User: The target is acyl carrier protein from Pinirhizobacter, and the binder is a nanobody. Residues are numbered straight along each chain as shown.
Target sequence: MSTIPAEALSNDDILARLKDVLHETFEIDPAKVTPEAHLFTDLELDSIDAIDLAIQVQDMTGARIKPEDFKSVRTVGDVVATVRALIER
Starting nanobody: QVQLVESGGGVVQPGRSLRLSCAASGSLSSFVIIGWYRQAPGKQRELVASIITIFDETNYADSVKGRFTISRDNSKNTMYLQMNSLKPEDTAVYYCYAIRLDFRPGRRAERYYYWGQGTQVTVSS

This is the structural model for those sequences.
């Protein structure tokens, strides 16, 4: 599954997919994955984990991630917004 | 196994330029971070320049900004460090390095760190 049309995917669908990624890849309890959760402080990801997550988002959307797409991302909600923006362009 | 081999070091006068190369035995595009460290006598090893490959984003130590440029050629599995306006303070052994992730279902990726053997750069009058 390389590309999903924007019209087929809600923000809730994106969040559910992110919960799966964070659970499967990073062993994070899905109950901790709320839009407000901070990636580095609440979920305790490190900078290499952030690169790993960016690769997962690139795979999820089929789109290349630019530095500006990622530089302001701090929370799970920020990741959802980034995924939404990537699938709409 | 992946090997990194540096070349291009030497002795040069201040103000001159050198270009370091680092050839990888495997695909350079498989690394998530590639770059250069240096270590001067009696000092700790320090980051000089790096590329975060997914973003094609470069980072430089303050001491080399504007003078050094990191680049890569994925078709040759080689990265480069162009060093202009060299100063005696740039004298060090330069190491290329790379980080690879090995993705595992349901788990964090395994992290593999690779280092070259180093190449000497000496800047003296």
């Amino acid at each position: 599954m390389s590309t999903i049309p924007a019209e087929a995917l809600s923000n809730d669908d994106i969040l559910a997919r992110l919960k799966d990624v964070l659970h499967e890849t990073f062993e994070i309890d899905p109950a901790k994955v709320t839009p407000e959760a901070h990636l580095f402080t609440d979920l305790e990801l490190d900078s290499i984990d952030a690169i790993d997550l960016a690769i997962q988002v690139q795979d999820m959307t089929g789109a290349r991630i630019k530095p500006e797409d990622f530089k302001s991302v701090r929370t799970v909600g920020d990741v959802v917004a980034t995924v939404r923006a990537l699938i709409e362009r | 196994q992946v090997q990194l081999v540096e070349s291009g070091g030497g002795v040069v006068q201040p103000g001159r330029s050198l270009r370091l190369s680092c050839a990888a035995s495997g695909s350079l595009s498989s690394f998530v971070i590639i770059g250069w460290y240096r270590q001067a006598p009696g000092k700790q090893r320090e980051l000089v320049a790096s590329i975060i490959t997914i973003f094609d984003e470069t980072n430089y130590a303050d001491s080399v900004k504007g003078r050094f440029t990191i680049s890569r050629d994925n078709s040759k599995n080689t990265m480069y460090l162009q060093m202009n306006s060299l100063k005696p303070e740039d004298t060090a052994v330069y190491y290329c390095y790379a980080i690879r992730l090995d993705f595992r279902p349901g788990r964090r990726a395994e992290r593999y760190y690779y280092w070259g053997q180093g190449t000497q750069v000496t800047v003296s009058s």
The structures and outcomes here are all computed, not measured, so every statement about binding is a prediction. In the first round the starting design is the incumbent, and three swaps go in together: Ile52 to Leu in CDR2, plus Arg108 to Ser and Tyr113 to Phe in CDR3. Are they tolerated without loss of predicted affinity?

Advisor: No, predicted affinity is lost, so the starting design stays the incumbent. In it, the binder's Ile52 rests against the target's Ile51, Arg108 lies on Phe26 and forms a salt bridge with Asp49, and Tyr113 only grazes Ile48. The variant has no reliable modelled pose, so its new contacts can't be read. One likely factor is that serine has no charge with which to answer Asp49, though three swaps made together can't be separated.

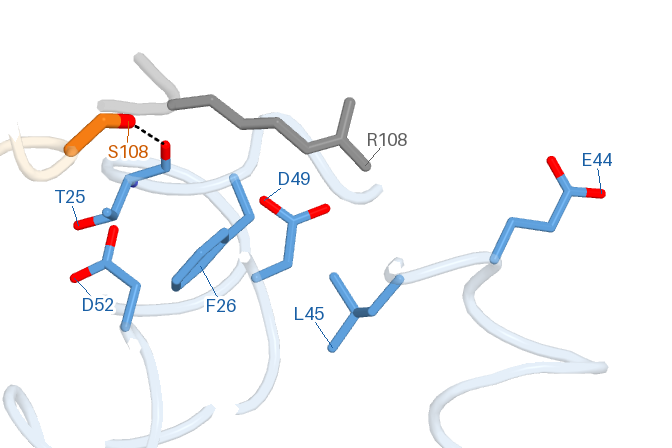
Arg108 to Ser, with the old side chain in gray, the new one in orange and target residues including Phe26 and Asp49 in blue. Only one of the repeated predictions is pictured each time, with dashes for its possible hydrogen bonds; only those that persist from model to model count as bonds in the text.

User: Next, Phe55 to Leu in CDR2 and Arg104 to His in CDR3. Would ordering this pair give me a better binder than the starting design?

Advisor: Yes, a better binder is predicted, and both swaps carry forward into a new incumbent. Phe55 sits on the target's Ala54 and Phe70; Leu55 keeps Phe70 and trades Ala54 for Pro67. Arg104 has no steady contact, whereas the backbone of His104 hydrogen-bonds to Gln56. Nearby, the binder's Ala109 now rests on Asp52, while Ile33 loses Ile51. A smaller greasy side chain may simply fit better at 55, but the pair shares the credit.

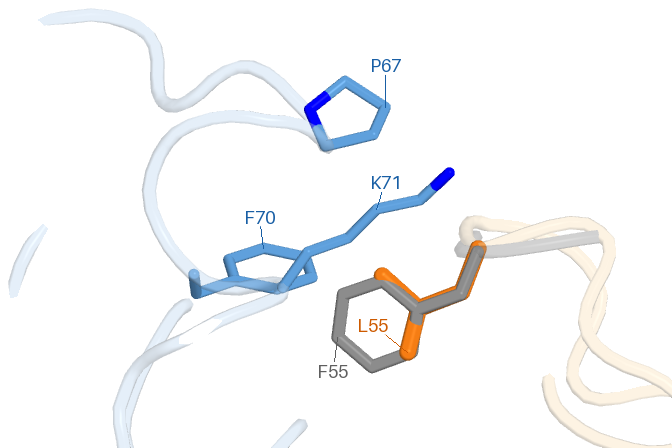
Phe55 to Leu, shown beside the target's Pro67, Phe70 and Lys71.

User: Now Leu55 goes back to Phe, with Ala109 to Pro in CDR3. Is this variant predicted to be a stronger binder than the incumbent?

Advisor: No, it is predicted to be much weaker, and the incumbent stands. Before the swaps, Leu55 touches Pro67 and Phe70, and Ala109 both leans on Asp52 and hydrogen-bonds to it through its backbone. The model can't place the variant dependably. Proline has no backbone N–H and stiffens the chain, so it may suit position 109 poorly while that backbone is bonding. The return of phenylalanine could matter just as much.

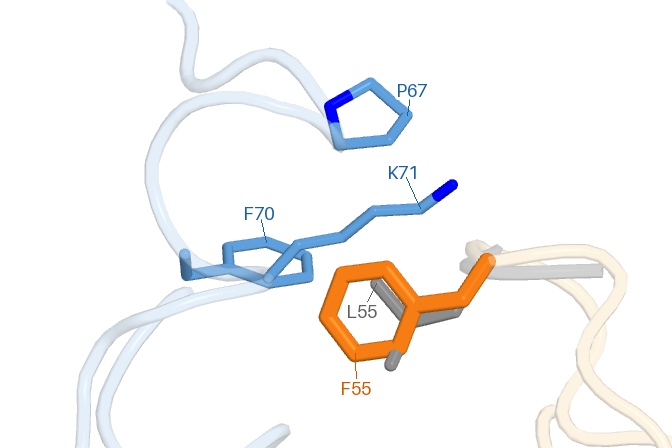
Leu55 to Phe, shown beside the target's Pro67, Phe70 and Lys71.

User: Three CDR3 swaps on the same incumbent: His104 to Pro, Ala109 to Ser and Tyr113 to Ile. Is predicted binding to the target preserved, improved or reduced?

Advisor: Reduced, by a large predicted margin, so nothing is kept. The incumbent's His104 and Ala109 both use their backbones, bonding to Gln56 and Asp52 respectively, while Tyr113 has only a light touch on Ile48. Again there is no trustworthy pose for the variant. Proline at 104 may disturb the backbone contact there, for the reason raised at 109. The round doesn't show what serine or isoleucine does alone.

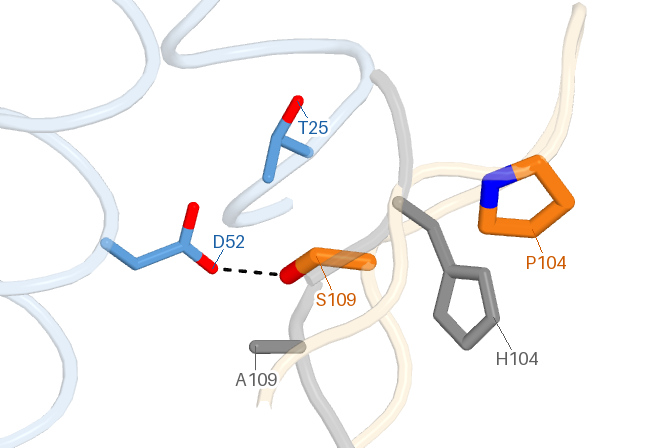
His104 to Pro and Ala109 to Ser, shown near the target's Thr25 and Asp52.

User: The next three are Ile54 to Arg and Glu57 to Asp in CDR2, and Phe103 to His in CDR3. Does this variant show enhanced predicted affinity over the incumbent?

Advisor: Yes, enhanced, and all three swaps join the incumbent. Ile54 lies on the target's Ile51; Arg54 moves to Ile55, forms a salt bridge with Asp59, and its backbone hydrogen-bonds to Gln58. Glu57 has no steady partner, but Asp57 pairs with Lys71 and touches Pro67 and Phe70. Phe103 covers Ile55, Gln56 and Asp59, while His103 hydrogen-bonds to Asp52.

The whole modelled pose shifts, too. Ile33 returns to Ile51, Leu55 reaches Ile55, and Gly106 gains a backbone-to-backbone hydrogen bond with Glu24, but His104 loses its bond to Gln56. The new pairings of opposite charges plausibly help, though no single swap can claim the gain.

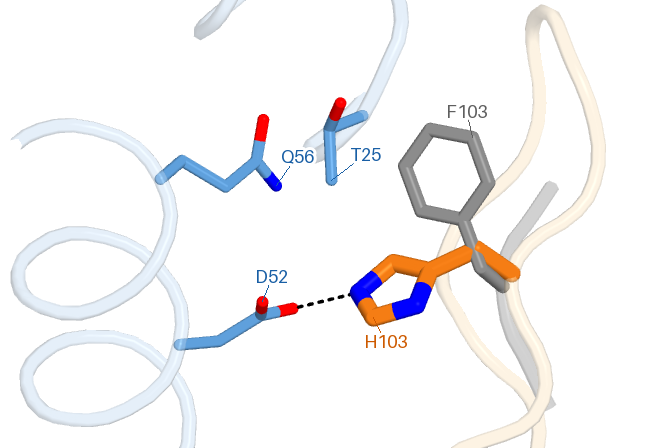
Phe103 to His, shown near the target's Thr25, Asp52 and Gln56.

User: On this new incumbent, two CDR3 arginines become aromatic: Arg108 to Phe and Arg111 to Phe. Is that tolerated without loss of predicted affinity?

Advisor: No, much of the predicted affinity is lost, and both arginines stay. Arg108 now does several jobs: its side chain lies on Phe26, hydrogen-bonds to that residue's backbone and forms a salt bridge with Asp49, while its own backbone bonds to Glu27. Arg111 pairs with Asp46 and Asp49 and rests on Ile48. Phenylalanine could offer greasy contact but no positive charge, which probably matters beside these acids. The variant's own pose is too uncertain to inspect.

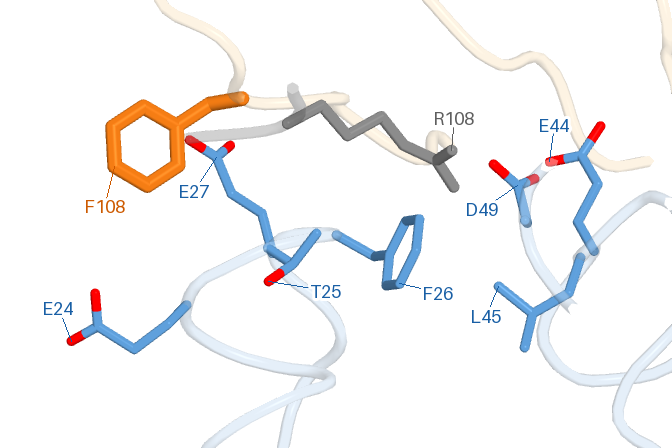
Arg108 to Phe, shown among target residues including Phe26, Glu27 and Asp49.

User: Then Val32 to Leu in CDR1 with Ala109 to Pro in CDR3. Would ordering that give me a better binder than the incumbent?

Advisor: No, an equivalent binder is predicted, and the incumbent is unchanged. Val32 only brushes Ile51 and Ile55, while Leu32 settles on Ile51. Ala109 has slight contact with Thr25 and Asp52, and Pro109 rests on Thr25. Since the pose shifted, Ala109 no longer has its backbone bond to Asp52, which may be why proline is now harmless. Two opposing effects could also cancel.

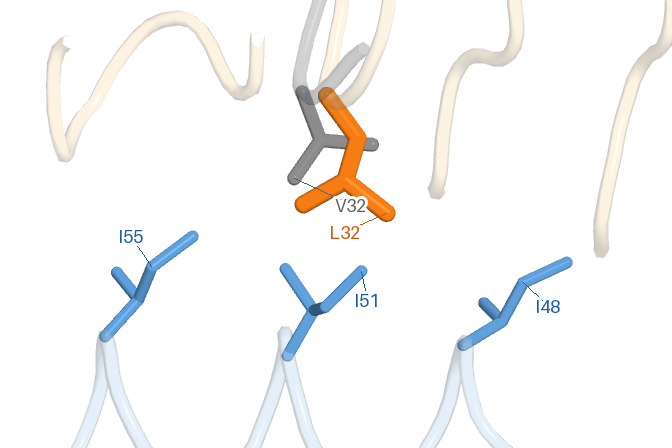
Val32 to Leu, shown beside the target's Ile48, Ile51 and Ile55.

User: Three more in CDR3: Ile99 to Gln, Arg108 to Glu and Tyr113 to Phe. Is this variant a stronger predicted binder than the incumbent?

Advisor: No, it is far weaker by prediction, and none of the three is adopted. Ile99 has only marginal contact with Ile48, and Tyr113 now rests on that same residue. Arg108 holds the salt bridge with Asp49 and the contacts at Phe26 and Glu27. Glutamate would put a negative charge where the target is already acidic, so repulsion is a reasonable suspect. With no dependable pose, the other two swaps can't be cleared.

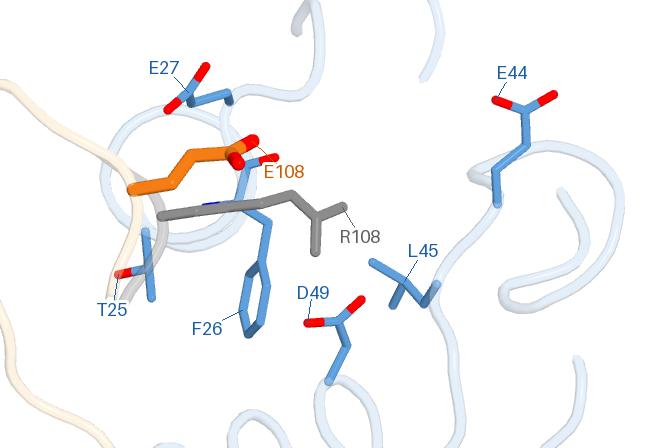
Arg108 to Glu, shown among target residues including Phe26, Glu27 and Asp49.

User: Val32 to Leu again, this time with His104 to Arg in CDR3. Is predicted binding preserved, improved or reduced?

Advisor: Preserved, with no gain to carry forward. Leu32 again rests on Ile51 more firmly than Val32 does. At 104, histidine and arginine alike make only glancing contact with Glu24. Arginine's charge finds no salt bridge in the model, which fits the flat result.

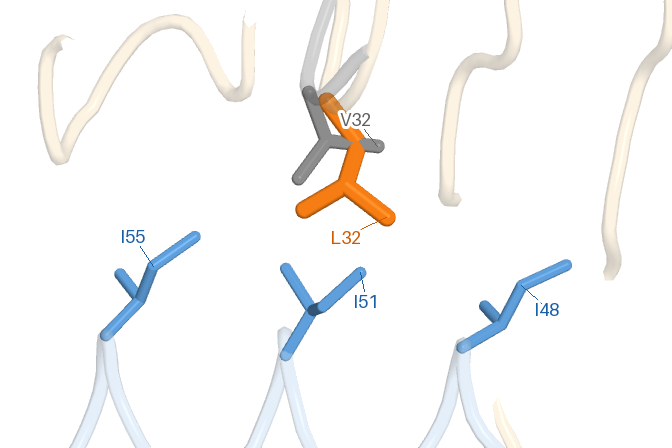
Val32 to Leu, shown beside the target's Ile48, Ile51 and Ile55.

User: What about Phe31 to Leu in CDR1 with Ala109 to Pro? Does the pair show enhanced predicted affinity over the incumbent?

Advisor: No, it is comparable, so the incumbent remains. Neither Phe31 nor Leu31 has a steady contact with the target, so the swap exchanges one idle greasy side chain for another. Pro109 sits on Thr25, as it does beside Leu32.

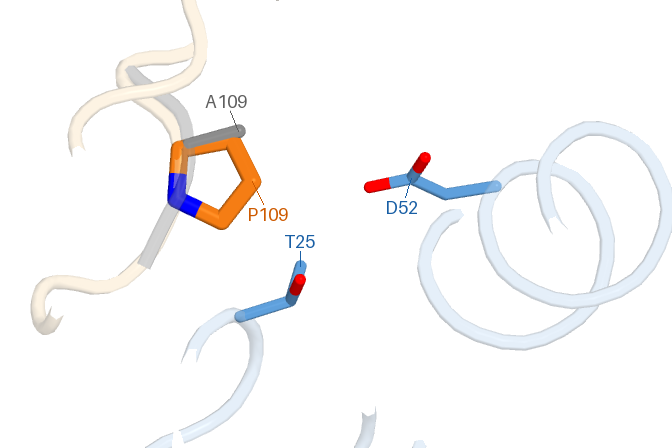
Ala109 to Pro, shown beside the target's Thr25 and Asp52.

User: And Phe31 to Leu with His104 to Arg: is that tolerated without loss of predicted affinity?

Advisor: Yes, tolerated with predicted affinity unchanged, and the incumbent stays as it is. Position 31 remains out of contact, and Arg104 still just skims Glu24. The binder's Leu101 does lose its contact with Ile48, yet the ranking hardly moves. The contacts don't explain why that loss costs nothing.

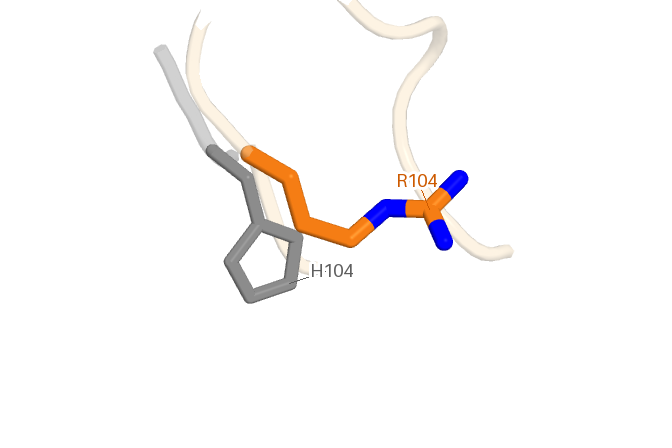
His104 to Arg, with no target residue close enough to be drawn.

User: Next, Arg54 to Thr in CDR2, with Arg108 to Trp and Arg111 to Asn in CDR3. Would that give me a better binder than the incumbent?

Advisor: No, a far worse one is predicted, so all three arginines stay. Arg54 pairs with Asp59, Arg108 with Asp49, and Arg111 with both Asp46 and Asp49. Threonine, tryptophan and asparagine are all uncharged, so every one of those salt bridges must go. That probably accounts for much of the drop, but the variant lacks a reliable pose, and the share due to each position is unknown.

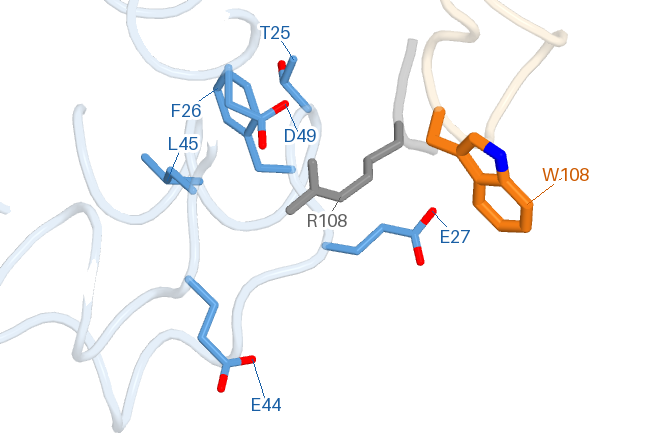
Arg108 to Trp, shown among target residues including Phe26, Glu27 and Asp49.

User: His104 to Arg and Ala109 to Pro now come together. Is this variant a stronger predicted binder than the incumbent?

Advisor: No, it is equivalent, and neither swap is taken up. Arg104 keeps the same faint contact with Glu24, and Pro109 rests on Thr25 where Ala109 merely grazes it and Asp52. Neither change adds a charged or hydrogen-bonded partner, in line with the level prediction.

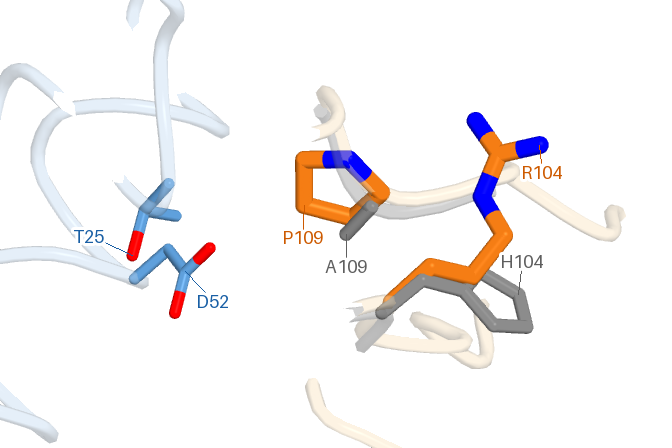
His104 to Arg and Ala109 to Pro, shown near the target's Thr25 and Asp52.

User: Now Ile52 to Phe and Asp56 to Asn in CDR2, with Arg107 to Ser in CDR3. Is predicted binding preserved, improved or reduced?

Advisor: Reduced, plainly though not drastically, and the incumbent holds. Phe52 still rests on Ile51, as Ile52 does. Asp56 has a slight contact with the target's Arg64 that Asn56 loses, along with the negative charge that could favor it. Position 107 bonds backbone to backbone with Glu24 whether it is arginine or serine. The listed contacts change too little to explain the drop with confidence.

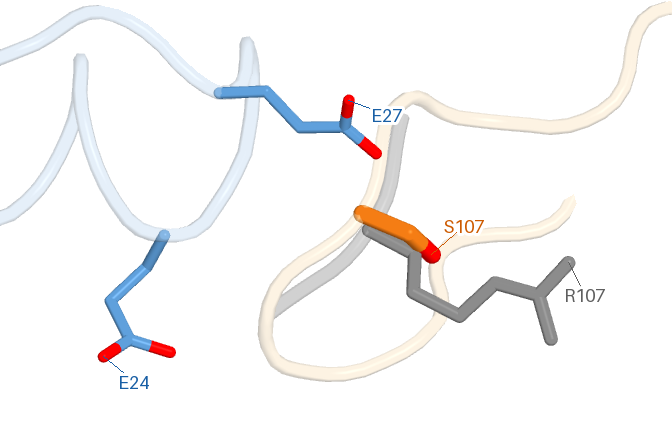
Arg107 to Ser, shown beside the target's Glu24 and Glu27.

User: Val32 to Leu once more, with Arg100 to Lys in CDR3. Does this variant show enhanced predicted affinity over the incumbent?

Advisor: No, it is comparable, and nothing changes hands. Leu32 gains its usual place on Ile51. Position 100 has no steady contact as either arginine or lysine, and the swap keeps the positive charge. Leu101 loses Ile48 here too, again without a visible penalty.

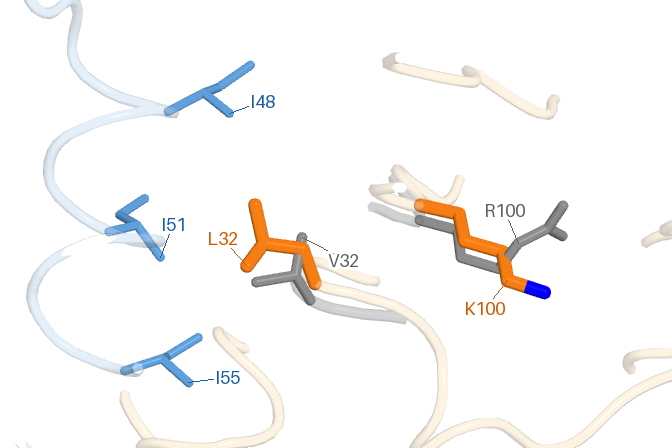
Val32 to Leu and Arg100 to Lys, shown near the target's Ile48, Ile51 and Ile55.

User: Then Ile33 to Leu in CDR1 and Leu55 to Val in CDR2. Are these tolerated without loss of predicted affinity?

Advisor: No, predicted affinity is lost, and both original residues stay. Ile33 sits firmly on Ile51, but Leu33 hardly reaches it. Leu55 covers Ile55 and Phe70; Val55 gives up both and has only a backbone hydrogen bond to Arg64. Valine's shorter side chain may leave that greasy patch less covered, though the change at 33 could contribute.

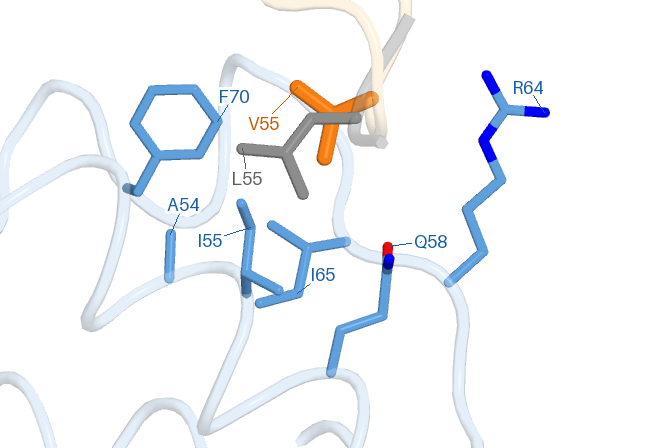
Leu55 to Val, shown among target residues including Ile55, Arg64 and Phe70.

User: So which design comes out on top, and what does it carry?

Advisor: The incumbent from the round that brought in Arg54, Asp57 and His103. Relative to the start it has five swaps: Ile54 to Arg, Phe55 to Leu, Glu57 to Asp, Phe103 to His and Arg104 to His. It is predicted to bind far better than the starting design, with moderate confidence in the modelled interface.
Best design: QVQLVESGGGVVQPGRSLRLSCAASGSLSSFVIIGWYRQAPGKQRELVASIITRLDDTNYADSVKGRFTISRDNSKNTMYLQMNSLKPEDTAVYYCYAIRLDHHPGRRAERYYYWGQGTQVTVSS

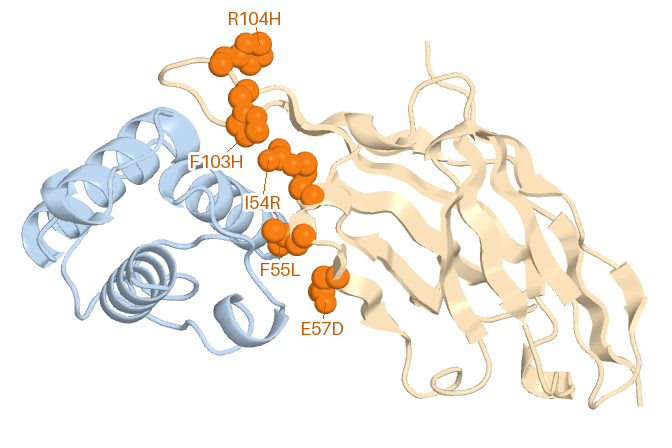
The whole modelled complex, with the target in pale blue, the binder in pale orange and the side chains that differ from the start as orange spheres.

User: What does this target want from a binder, then?

Advisor: The predictions favor a greasy center ringed by well-placed charges. Ile33 and Ile52 cover the target's Ile51, Leu101 reaches Ile48 and Asp52, and Leu55 covers Ile55 and Phe70. At 55, leucine looks the best fit of the three residues tried, since the designs with phenylalanine or valine rank lower, though always with another swap alongside.

Around that center, the target's acids call for positive charge. Keep arginine at 108 and 111, facing Asp46 and Asp49, and at 54, facing Asp59. Every variant that replaces Arg108 ranks worse, whether with serine, phenylalanine, glutamate or tryptophan, although never as a lone swap. Lys71 wants the opposite, and Asp57 supplies it. His103 adds a hydrogen bond to Asp52.

Positions 31, 32, 100, 104 and 109 look forgiving in the final pose for the swaps tried there, so they offer little predicted gain. Avoid stripping or reversing the arginine charges, and be wary of proline wherever the loop's backbone is bonding to the target.